# Sequence changes in a nanobody against mannose-6-phosphate isomerase

The target was bacterial mannose-6-phosphate isomerase: MKEKMKKSNFNEDIVKLAQKNDYFRRVLLTTELSQLVVMSIQPGEDIGEETHDGIDQILSIVSGAGAAMIEGVTSPVKAGSVVVVPAGTRHNFVNTGKEPLKLYTVYAPPDHKDDTVHRTKADALTDPNEQHEE

The starting nanobody, numbered sequentially along its chain, was: QVQLQESGGGLVQAGGSLRLSCKASGIVFRIKLMTWYRQAPGKERELVALILSSGSTGTVDSVKGRFTISRDNVQNTVYLEMNNLKPEDTAVYYCNARLRGSPDHYWGQGTQVTVSS

Co-folded model of the target and the binder:
């Protein structure tokens, strides 16, 4: 099916969706050129150090407190923070707070298989569709 | 339960170096994240550096290139190597630990670093 035919029907309260999400990662929408994802990072945990070749990522913090690690530089993030990670940039995000870190993120172009759900970080680490071996 | 003990602070001249230590005891195998914060007089406590159990590290921009965080898993000790110290680095430095899946923070009592001009 052509993903372009469905994008105009997605109009949601992204803050509410991110707040309600308890899964480590849940893909909400995939189009040809972008992908919207919500995440919940447990206290003291991180997303995992990554580099996305050919993919930009925009990450917006909805609630909680954390740190963005971008090419070895660390900056605090909080509700309302947005971090733009250009393609090829080594990055990670860490929950330094007491509450789950709730966020939504956009990949351009898509990074994950459509409809991907990872209930926990452990599930993400073992998902064969998330292996970066080339 | 985790207990943290900082050491290595003191008085040093600008341009000098210090090595802070944070020794962890108790259920240390559950520690996921170790962080150094600092608090200068009249200022908010601020993030300085962190190290994840994976070994990944980060430092804030104001200390990048001057401070290095590292860990000795045999001694359960995290270090903050501070070089080219400036008067602006004067603060009480606190070690913090986060356990896997816990909302709780574990803090040490802090160690004073004073950099004279």
């Amino acid at each position: 099916m052509k993903e372009k035919m469905k994008k105009s029907n997605f109009n949601e309260d992204i803050v509410k969706l991110a707040q309600k999400n308890d899964y480590f990662r849940r893909v909400l929408l995939t189009t040809e050129l972008s992908q919207l994802v919500v995440m919940s990072i447990q206290p003291g945990e991180d997303i995992g150090e990554e580099t996305h070749d050919g993919i930009d990522q925009i990450l917006s913090i909805v609630s909680g407190a954390g740190a963005a690690m971008i090419e070895g530089v660390t900056s605090p993030v909080k509700a309302g923070s947005v971090v733009v990670v250009p393609a090829g940039t080594r990055h990670n995000f860490v929950n330094t707070g007491k509450e789950p870190l709730k966020l939504y993120t956009v990949y351009a172009p898509p990074d994950h298989k459509d409809d991907t759900v990872h209930r926990t970080k452990a599930d993400a680490l073992t998902d064969p569709n998330e292996q970066h071996e080339e | 339960q985790v207990q943290l003990q900082e050491s290595g602070g003191g008085l040093v001249q600008a341009g000098g170096s210090l090595r802070l230590s944070c020794k962890a005891s108790g259920i240390v195998f559950r520690i996921k994240l170790m962080t150094w914060y600092r608090q200068a007089p009249g200022k908010e406590r601020e993030l300085v550096a962190l190290i994840l159990s994976s070994g990944s590290t980060g430092t804030v921009d104001s200390v990048k290139g001057r401070f290095t965080i590292s860990r000795d898993n045999v001694q359960n000790t995290v270090y903050l190597e501070m070089n080219n110290l400036k008067p602006e680095d004067t603060a009480v430095y606190y070690c913090n630990a986060r356990l896997r899946g816990s909302p709780d923070h574990y803090w040490g009592q802090g160690t004073q670093v004073t950099v004279s001009s």

Structures and outcomes alike were computed, not measured: the effect of each mutation was inferred from how a structure prediction model rated the resulting interface.

## Threonine 59 to glutamine with proline 103 to isoleucine

The first mutant carried two mutations, threonine 59 to glutamine in CDR2 and proline 103 to isoleucine in CDR3. In the parent, here the starting nanobody, the backbone of Thr59 hydrogen-bonded to the target's Thr74, while Pro103 made only slight contact with the target's Pro43 and Lys98. Predicted affinity fell sharply, and the parent was kept. The model could not place the mutant reliably on the target, so no new contacts can be described. Glutamine is longer than threonine and may have disturbed the strand pairing around Thr74, but the two mutations were not separated here.

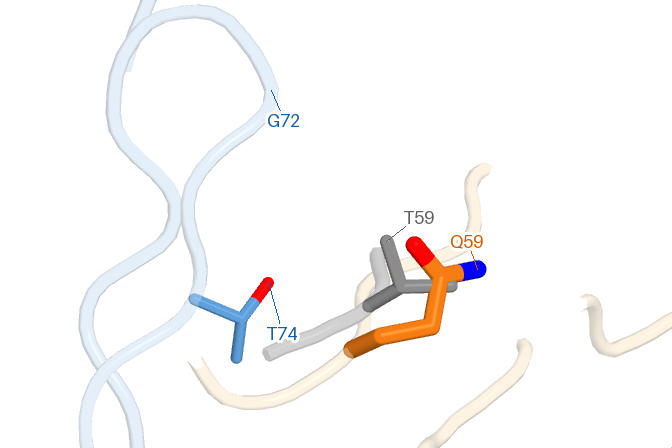
Threonine 59 to glutamine, with the old side chain in gray, the new one in orange and the target's Gly72 and Thr74 in blue. Each close-up shows one of several predicted models, with close polar atoms joined by dashes; the discussion ignores those that don't recur across predictions.

## Glycine 58 to serine

Next to Thr59 in CDR2, Gly58 lay close to the target's Met69, Gly72 and Thr74 but touched them only lightly. The mutation glycine 58 to serine added one small, polar side chain. It brought a large drop in predicted affinity, and the parent stayed in place. Again the model settled on no dependable arrangement of the two proteins. Since glycine has no side chain, a plausible inference is that this spot had little room for one.

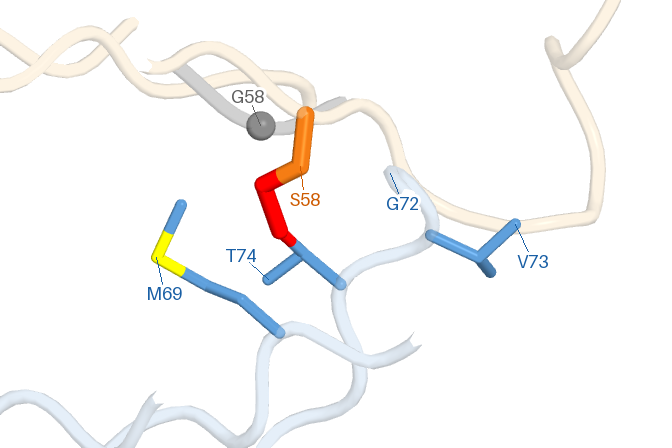
Glycine 58 to serine, beside the target's Met69, Gly72, Val73 and Thr74.

## Proline 103 to tyrosine

Proline 103 to tyrosine tested the CDR3 position on its own. The parent's Pro103 only grazed the target's Pro43 and Lys98. Predicted affinity was essentially unchanged, and the mutant was not carried forward. Tyr103 did make more contact, resting against the target's Pro43, Lys98, Glu99 and Pro100. Elsewhere, however, the nanobody's Lys32 lost its salt bridge with the target's Asp46. The gain in aromatic contact was perhaps offset by that lost charge pairing.

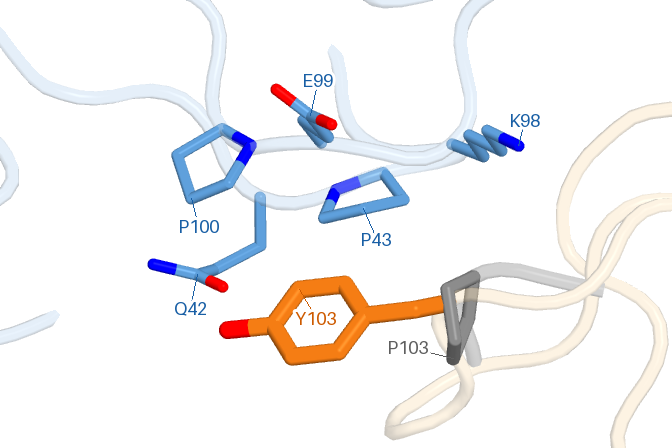
Proline 103 to tyrosine, with the target's Gln42, Pro43, Lys98, Glu99 and Pro100.

## Leucine 50 to glycine with arginine 100 to threonine

This mutant combined leucine 50 to glycine in CDR2 with arginine 100 to threonine in CDR3. Leu50 packed against the target's Met69, and Arg100 had a faint contact with the target's Glu45. The predicted loss of affinity was large, and the parent remained the starting nanobody. No trustworthy pose emerged. Glycine would remove the nonpolar side chain that met Met69, which probably mattered, though the pair leaves the share of Arg100 unknown.

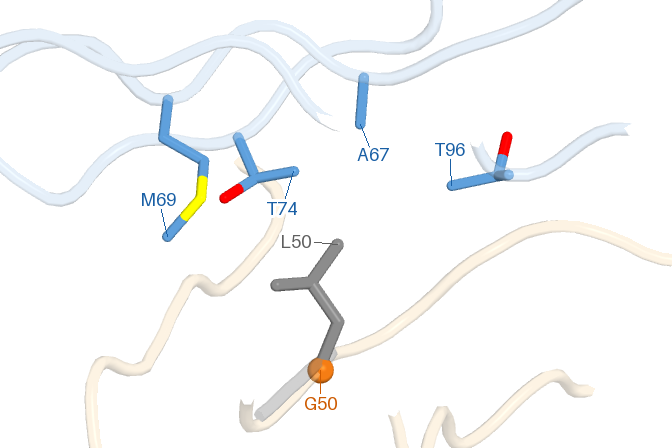
Leucine 50 to glycine, laid onto the parent's pose, with the target's Ala67, Met69, Thr74 and Thr96.

## Leucine 50 to aspartate

Here leucine 50 to aspartate was made alone, replacing the nonpolar partner of the target's Met69 with a charged side chain. Predicted affinity again dropped steeply, and the mutant was set aside. Its position on the target could not be modelled with confidence. A negative charge is poorly suited to a neighbor as nonpolar as methionine, which is the likely reason.

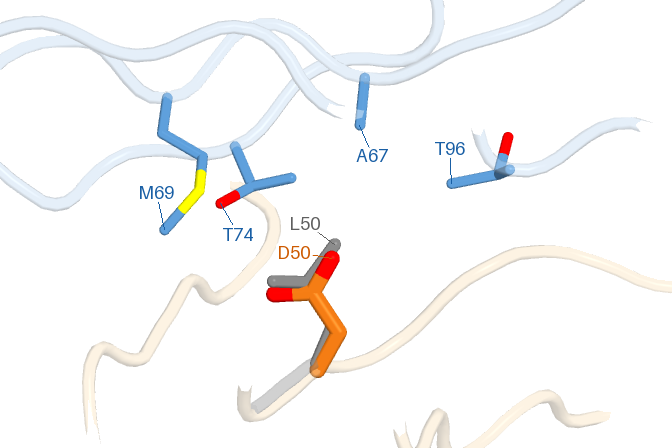
Leucine 50 to aspartate, laid onto the parent's pose, with the target's Ala67, Met69, Thr74 and Thr96.

## Leucine 52 to glutamine

Leu52, also in CDR2, packed against the target's Asp46 and Val94. The mutation leucine 52 to glutamine kept a side chain of similar size but made it polar. Predicted affinity fell by a wide margin, so the parent did not change. The mutant's binding arrangement was too uncertain to read. As size was nearly preserved, the loss of nonpolar character facing Val94 is the simplest explanation.

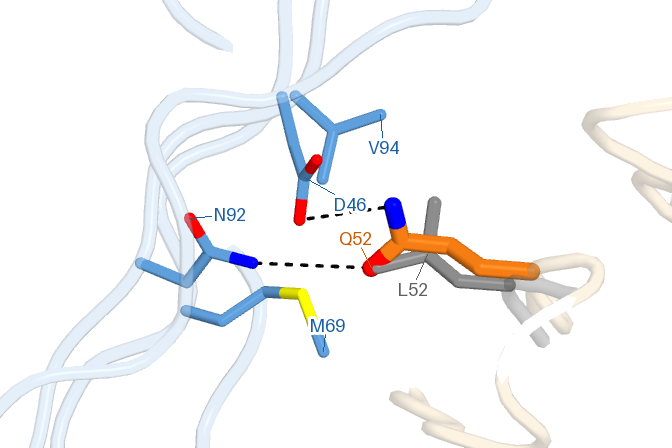
Leucine 52 to glutamine, with the target's Asp46, Met69, Asn92 and Val94.

## Glycine 58 to serine with glycine 101 to tyrosine

Glycine 58 to serine returned, now paired with glycine 101 to tyrosine in CDR3. Gly58 lay near the target's Met69, Gly72 and Thr74, and Gly101 brushed the target's Pro43. The mutant was predicted to bind far more weakly than the parent, which was retained. Once more the modelled complex was unreliable. The serine had already been harmful by itself, so this result says little about tyrosine at 101, except that it did not rescue the mutant.

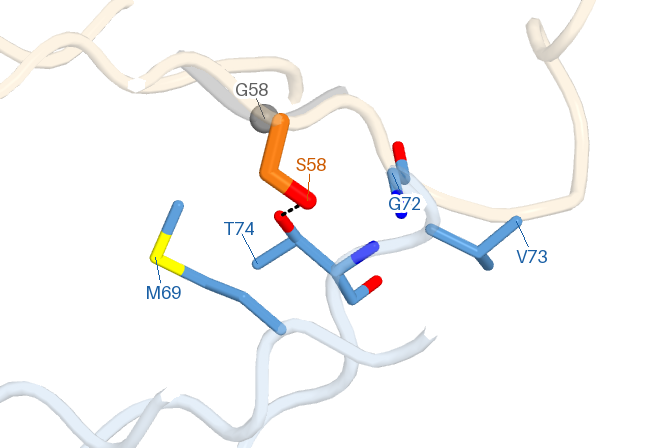
Glycine 58 to serine in the paired mutant, with the target's Met69, Gly72, Val73 and Thr74.

## Leucine 52 to aspartate

The mutation leucine 52 to aspartate placed a negative charge where the parent's leucine had packed on the target's Asp46 and Val94. A severe fall in predicted affinity followed, and the mutant was dropped. The prediction offered no firm pose. Aspartate would be both polar near Val94 and like-charged with Asp46, two probable reasons for the loss.

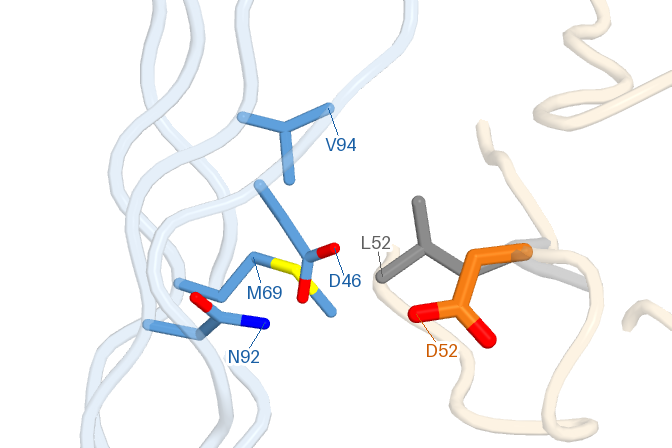
Leucine 52 to aspartate, laid onto the parent's pose, with the target's Asp46, Met69, Asn92 and Val94.

## Glycine 58 to tryptophan

Glycine 58 to tryptophan put the largest side chain at the CDR2 position that had lightly touched the target's Met69, Gly72 and Thr74. Predicted affinity collapsed, leaving the starting nanobody as the parent. No credible placement was found for the mutant. Bulk is the likely problem, in keeping with the failure of the much smaller serine.

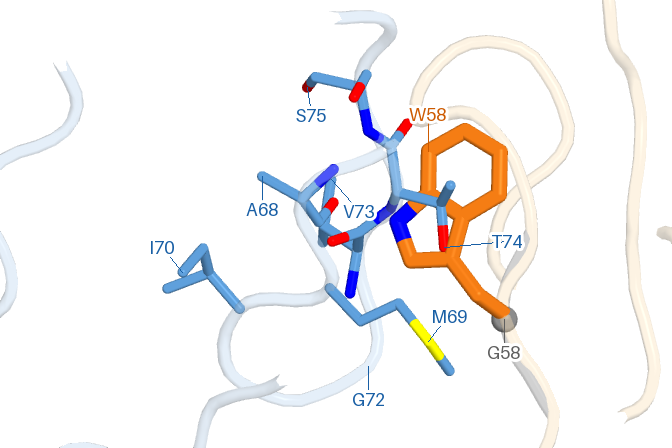
Glycine 58 to tryptophan, laid onto the parent's pose, with the target's Ala68, Met69, Ile70, Gly72, Val73, Thr74 and Ser75.

## Serine 56 to glutamate

Ser56 in CDR2 barely reached the target's Glu49 and Met69. The mutation serine 56 to glutamate introduced a longer, negatively charged side chain near two acidic target residues, Asp46 and Glu49. Predicted affinity rose, and this mutant became the new parent. Glu56 packed on the target's Glu49, Met69 and Asn92 and hydrogen-bonded to Asn92. The longer reach and the new polar partner may have outweighed the unfavorable proximity of like charges.

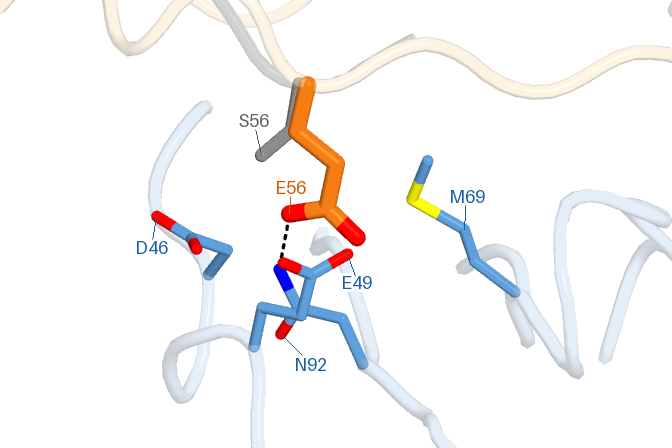
Serine 56 to glutamate, with the target's Asp46, Glu49, Met69 and Asn92.

## Leucine 99 to glutamate with histidine 105 to glutamine

Two CDR3 mutations were made on the Glu56 parent: leucine 99 to glutamate and histidine 105 to glutamine. Leu99 had no steady contact with the target, whereas the side chain of His105 hydrogen-bonded to the backbone of the target's Thr96 and packed on its Lys98. Predicted affinity rose again, and the double mutant became the parent. Glu99 touched the target's Pro43 and Gly44 only weakly, and Gln105 had no steady contact, while the nanobody's Arg98 gained packing on the target's Thr96 and Gly97. These contacts do not clearly explain the gain, nor show which mutation produced it.

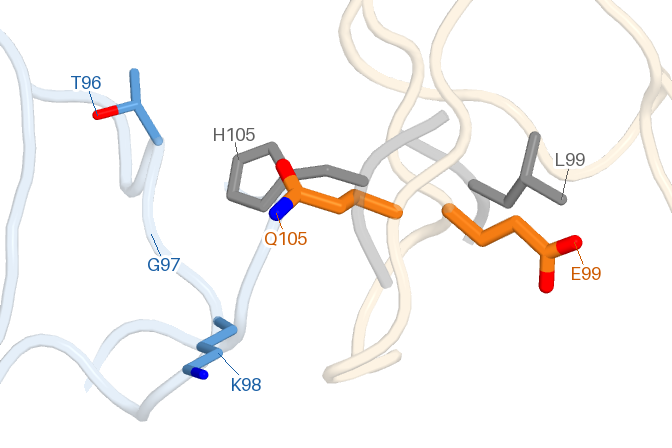
Leucine 99 to glutamate and histidine 105 to glutamine, with the target's Thr96, Gly97 and Lys98.

## Glycine 58 to lysine with arginine 98 to lysine

This mutant joined glycine 58 to lysine with arginine 98 to lysine in CDR3. Gly58 still sat lightly against the target's Met69, Gly72 and Thr74. Arg98 packed on the target's Gly44, Thr96, Gly97 and Lys98, and its side chain hydrogen-bonded to the backbone of Thr96 and Gly97. Predicted affinity fell drastically, and the parent was unchanged. The pose could not be trusted. Any side chain at 58 had so far been damaging, so the lysine there may account for much of the loss; the effect of Lys98 in the nanobody remains unresolved.

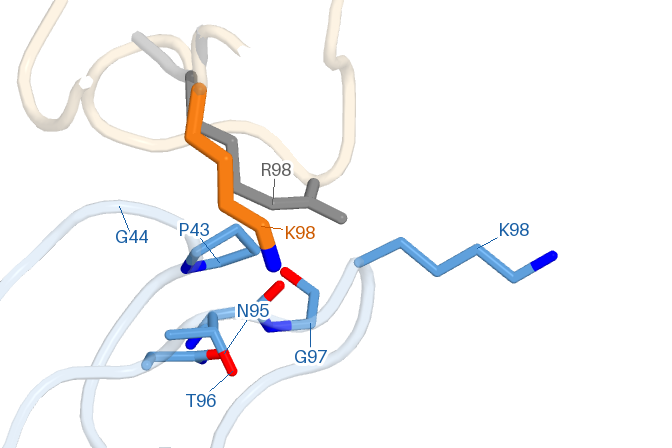
Arginine 98 to lysine, laid onto the parent's pose, with the target's Pro43, Gly44, Asn95, Thr96, Gly97 and Lys98.

## Leucine 52 to isoleucine with glutamate 56 to lysine

Leucine 52 to isoleucine was a conservative change at the residue packing on the target's Asp46 and Val94. Glutamate 56 to lysine, made with it, reversed the charge of the side chain that contacted the target's Glu49, Met69 and Asn92. Much weaker binding was predicted, and the mutant was rejected. Ile52 kept Val94 but lost Asp46. Lys56 formed a salt bridge with Glu49 but gave up its predecessor's contacts with Met69 and Asn92. Opposite charge alone evidently did not compensate, although the two mutations cannot be judged separately.

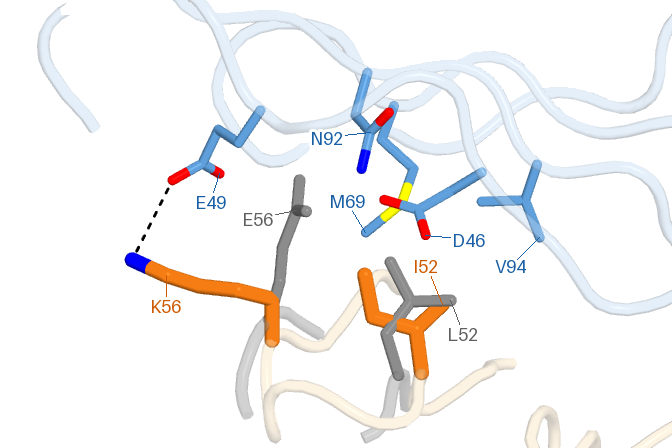
Leucine 52 to isoleucine and glutamate 56 to lysine, with the target's Asp46, Glu49, Met69, Asn92 and Val94.

## Arginine 98 to isoleucine

Arginine 98 to isoleucine replaced a charged CDR3 side chain that packed on the target's Gly44, Thr96, Gly97 and Lys98 and hydrogen-bonded to the backbone of Thr96 and Gly97. Predicted affinity rose greatly, and the mutant became the parent. Ile98 packed on the target's Pro43, Gly44 and Thr96, and the side chain of the nanobody's Gln105 now hydrogen-bonded to the backbone of Thr96. Removing a positive charge from beside the target's Lys98 is a likely contributor, despite the lost arginine hydrogen bonds.

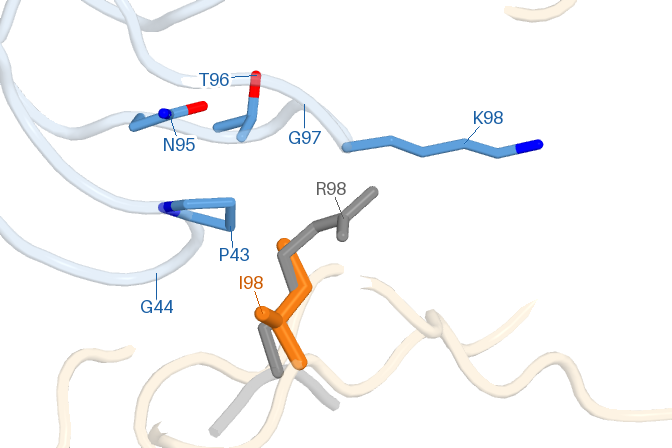
Arginine 98 to isoleucine, with the target's Pro43, Gly44, Asn95, Thr96, Gly97 and Lys98.

## Glutamate 56 to leucine with isoleucine 98 to arginine

One mutation, isoleucine 98 to arginine, restored the earlier residue in place of the one packing on the target's Pro43, Gly44 and Thr96. The other, glutamate 56 to leucine, removed the charge and the hydrogen bond to the target's Asn92. Predicted affinity dropped heavily, and the parent stood. Leu56 still packed on the target's Glu49, Met69 and Asn92, and Arg98 recovered its former contacts, but Gln105 lost its contacts with Thr96, Gly97 and Lys98. The returned positive charge near Lys98 probably contributed; how much Leu56 cost is unknown.

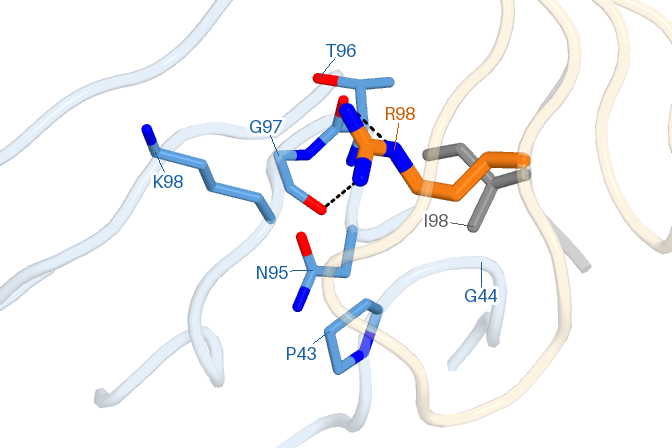
Isoleucine 98 to arginine, with the target's Pro43, Gly44, Asn95, Thr96, Gly97 and Lys98.

## Proline 103 to phenylalanine

The last mutation, proline 103 to phenylalanine, put an aromatic ring where Pro103 barely met the target's Lys98. Predicted affinity fell, and the mutant was not adopted. Phe103 packed on the target's Gln42 and Pro43, so the added contact does not explain the loss.

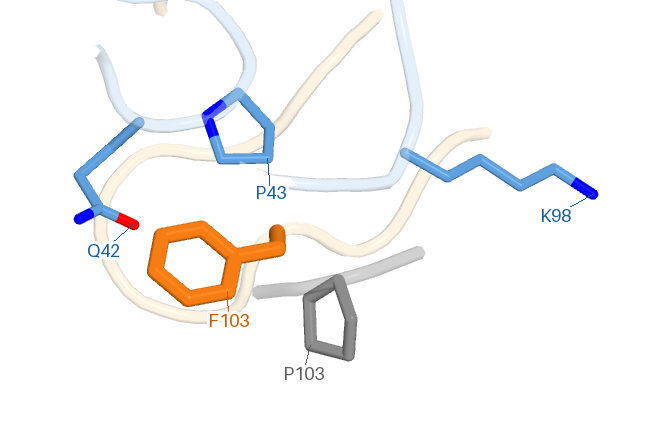
Proline 103 to phenylalanine, with the target's Gln42, Pro43 and Lys98.

## The final nanobody

The best design was therefore the parent created by arginine 98 to isoleucine. It also carried glutamate at 56, glutamate at 99 and glutamine at 105, and its predicted affinity was far above that of the starting nanobody: QVQLQESGGGLVQAGGSLRLSCKASGIVFRIKLMTWYRQAPGKERELVALILSSGETGTVDSVKGRFTISRDNVQNTVYLEMNNLKPEDTAVYYCNAIERGSPDQYWGQGTQVTVSS

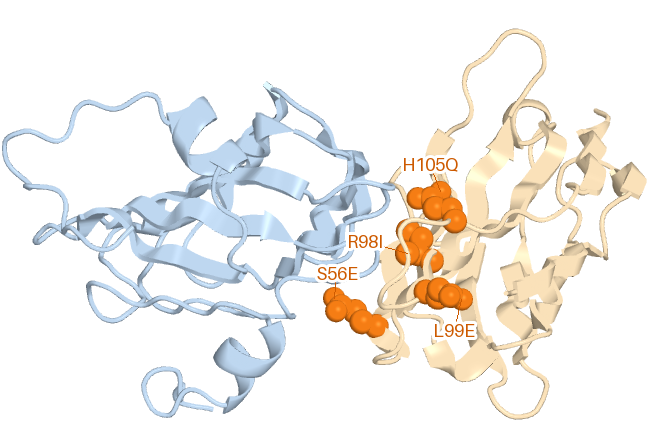
The whole final complex, with the target in pale blue, the nanobody in pale orange and the side chains that differ from the start as orange spheres.

## What this target wants from a binder

The predictions favored a nonpolar CDR2 core. Leucine at 50 met the target's Met69 and leucine at 52 met Val94; polar or charged replacements were predicted to be severely harmful. Isoleucine at 52 was tried only alongside lysine at 56, so its own effect is open.

Position 58 favored glycine. Serine and tryptophan each failed alone, and lysine failed in company. Beside it, Thr59 supplied backbone hydrogen bonding to the target's Thr74 and is best left alone, though its only replacement was tested together with another mutation.

At position 56, the predictions favored a side chain long enough to reach the target's Met69 and Asn92 and able to hydrogen-bond to the latter. Glutamate did this despite nearby acidic residues. Lysine and leucine appeared only in poorer double mutants, so the case against them is weaker.

At position 98, a nonpolar side chain facing the target's Pro43, Gly44 and Thr96 was strongly favored over arginine, and positive charge near the target's Lys98 is best avoided. Glutamine at 105 then offered hydrogen bonds to the backbone of Thr96 and Gly97, but its benefit was never separated from that of glutamate at 99. At 103, proline sufficed: aromatic residues gained contacts without raising predicted affinity. More contact, in short, was not reliably better; the predictions favored contacts whose size, charge and polarity suited their surroundings.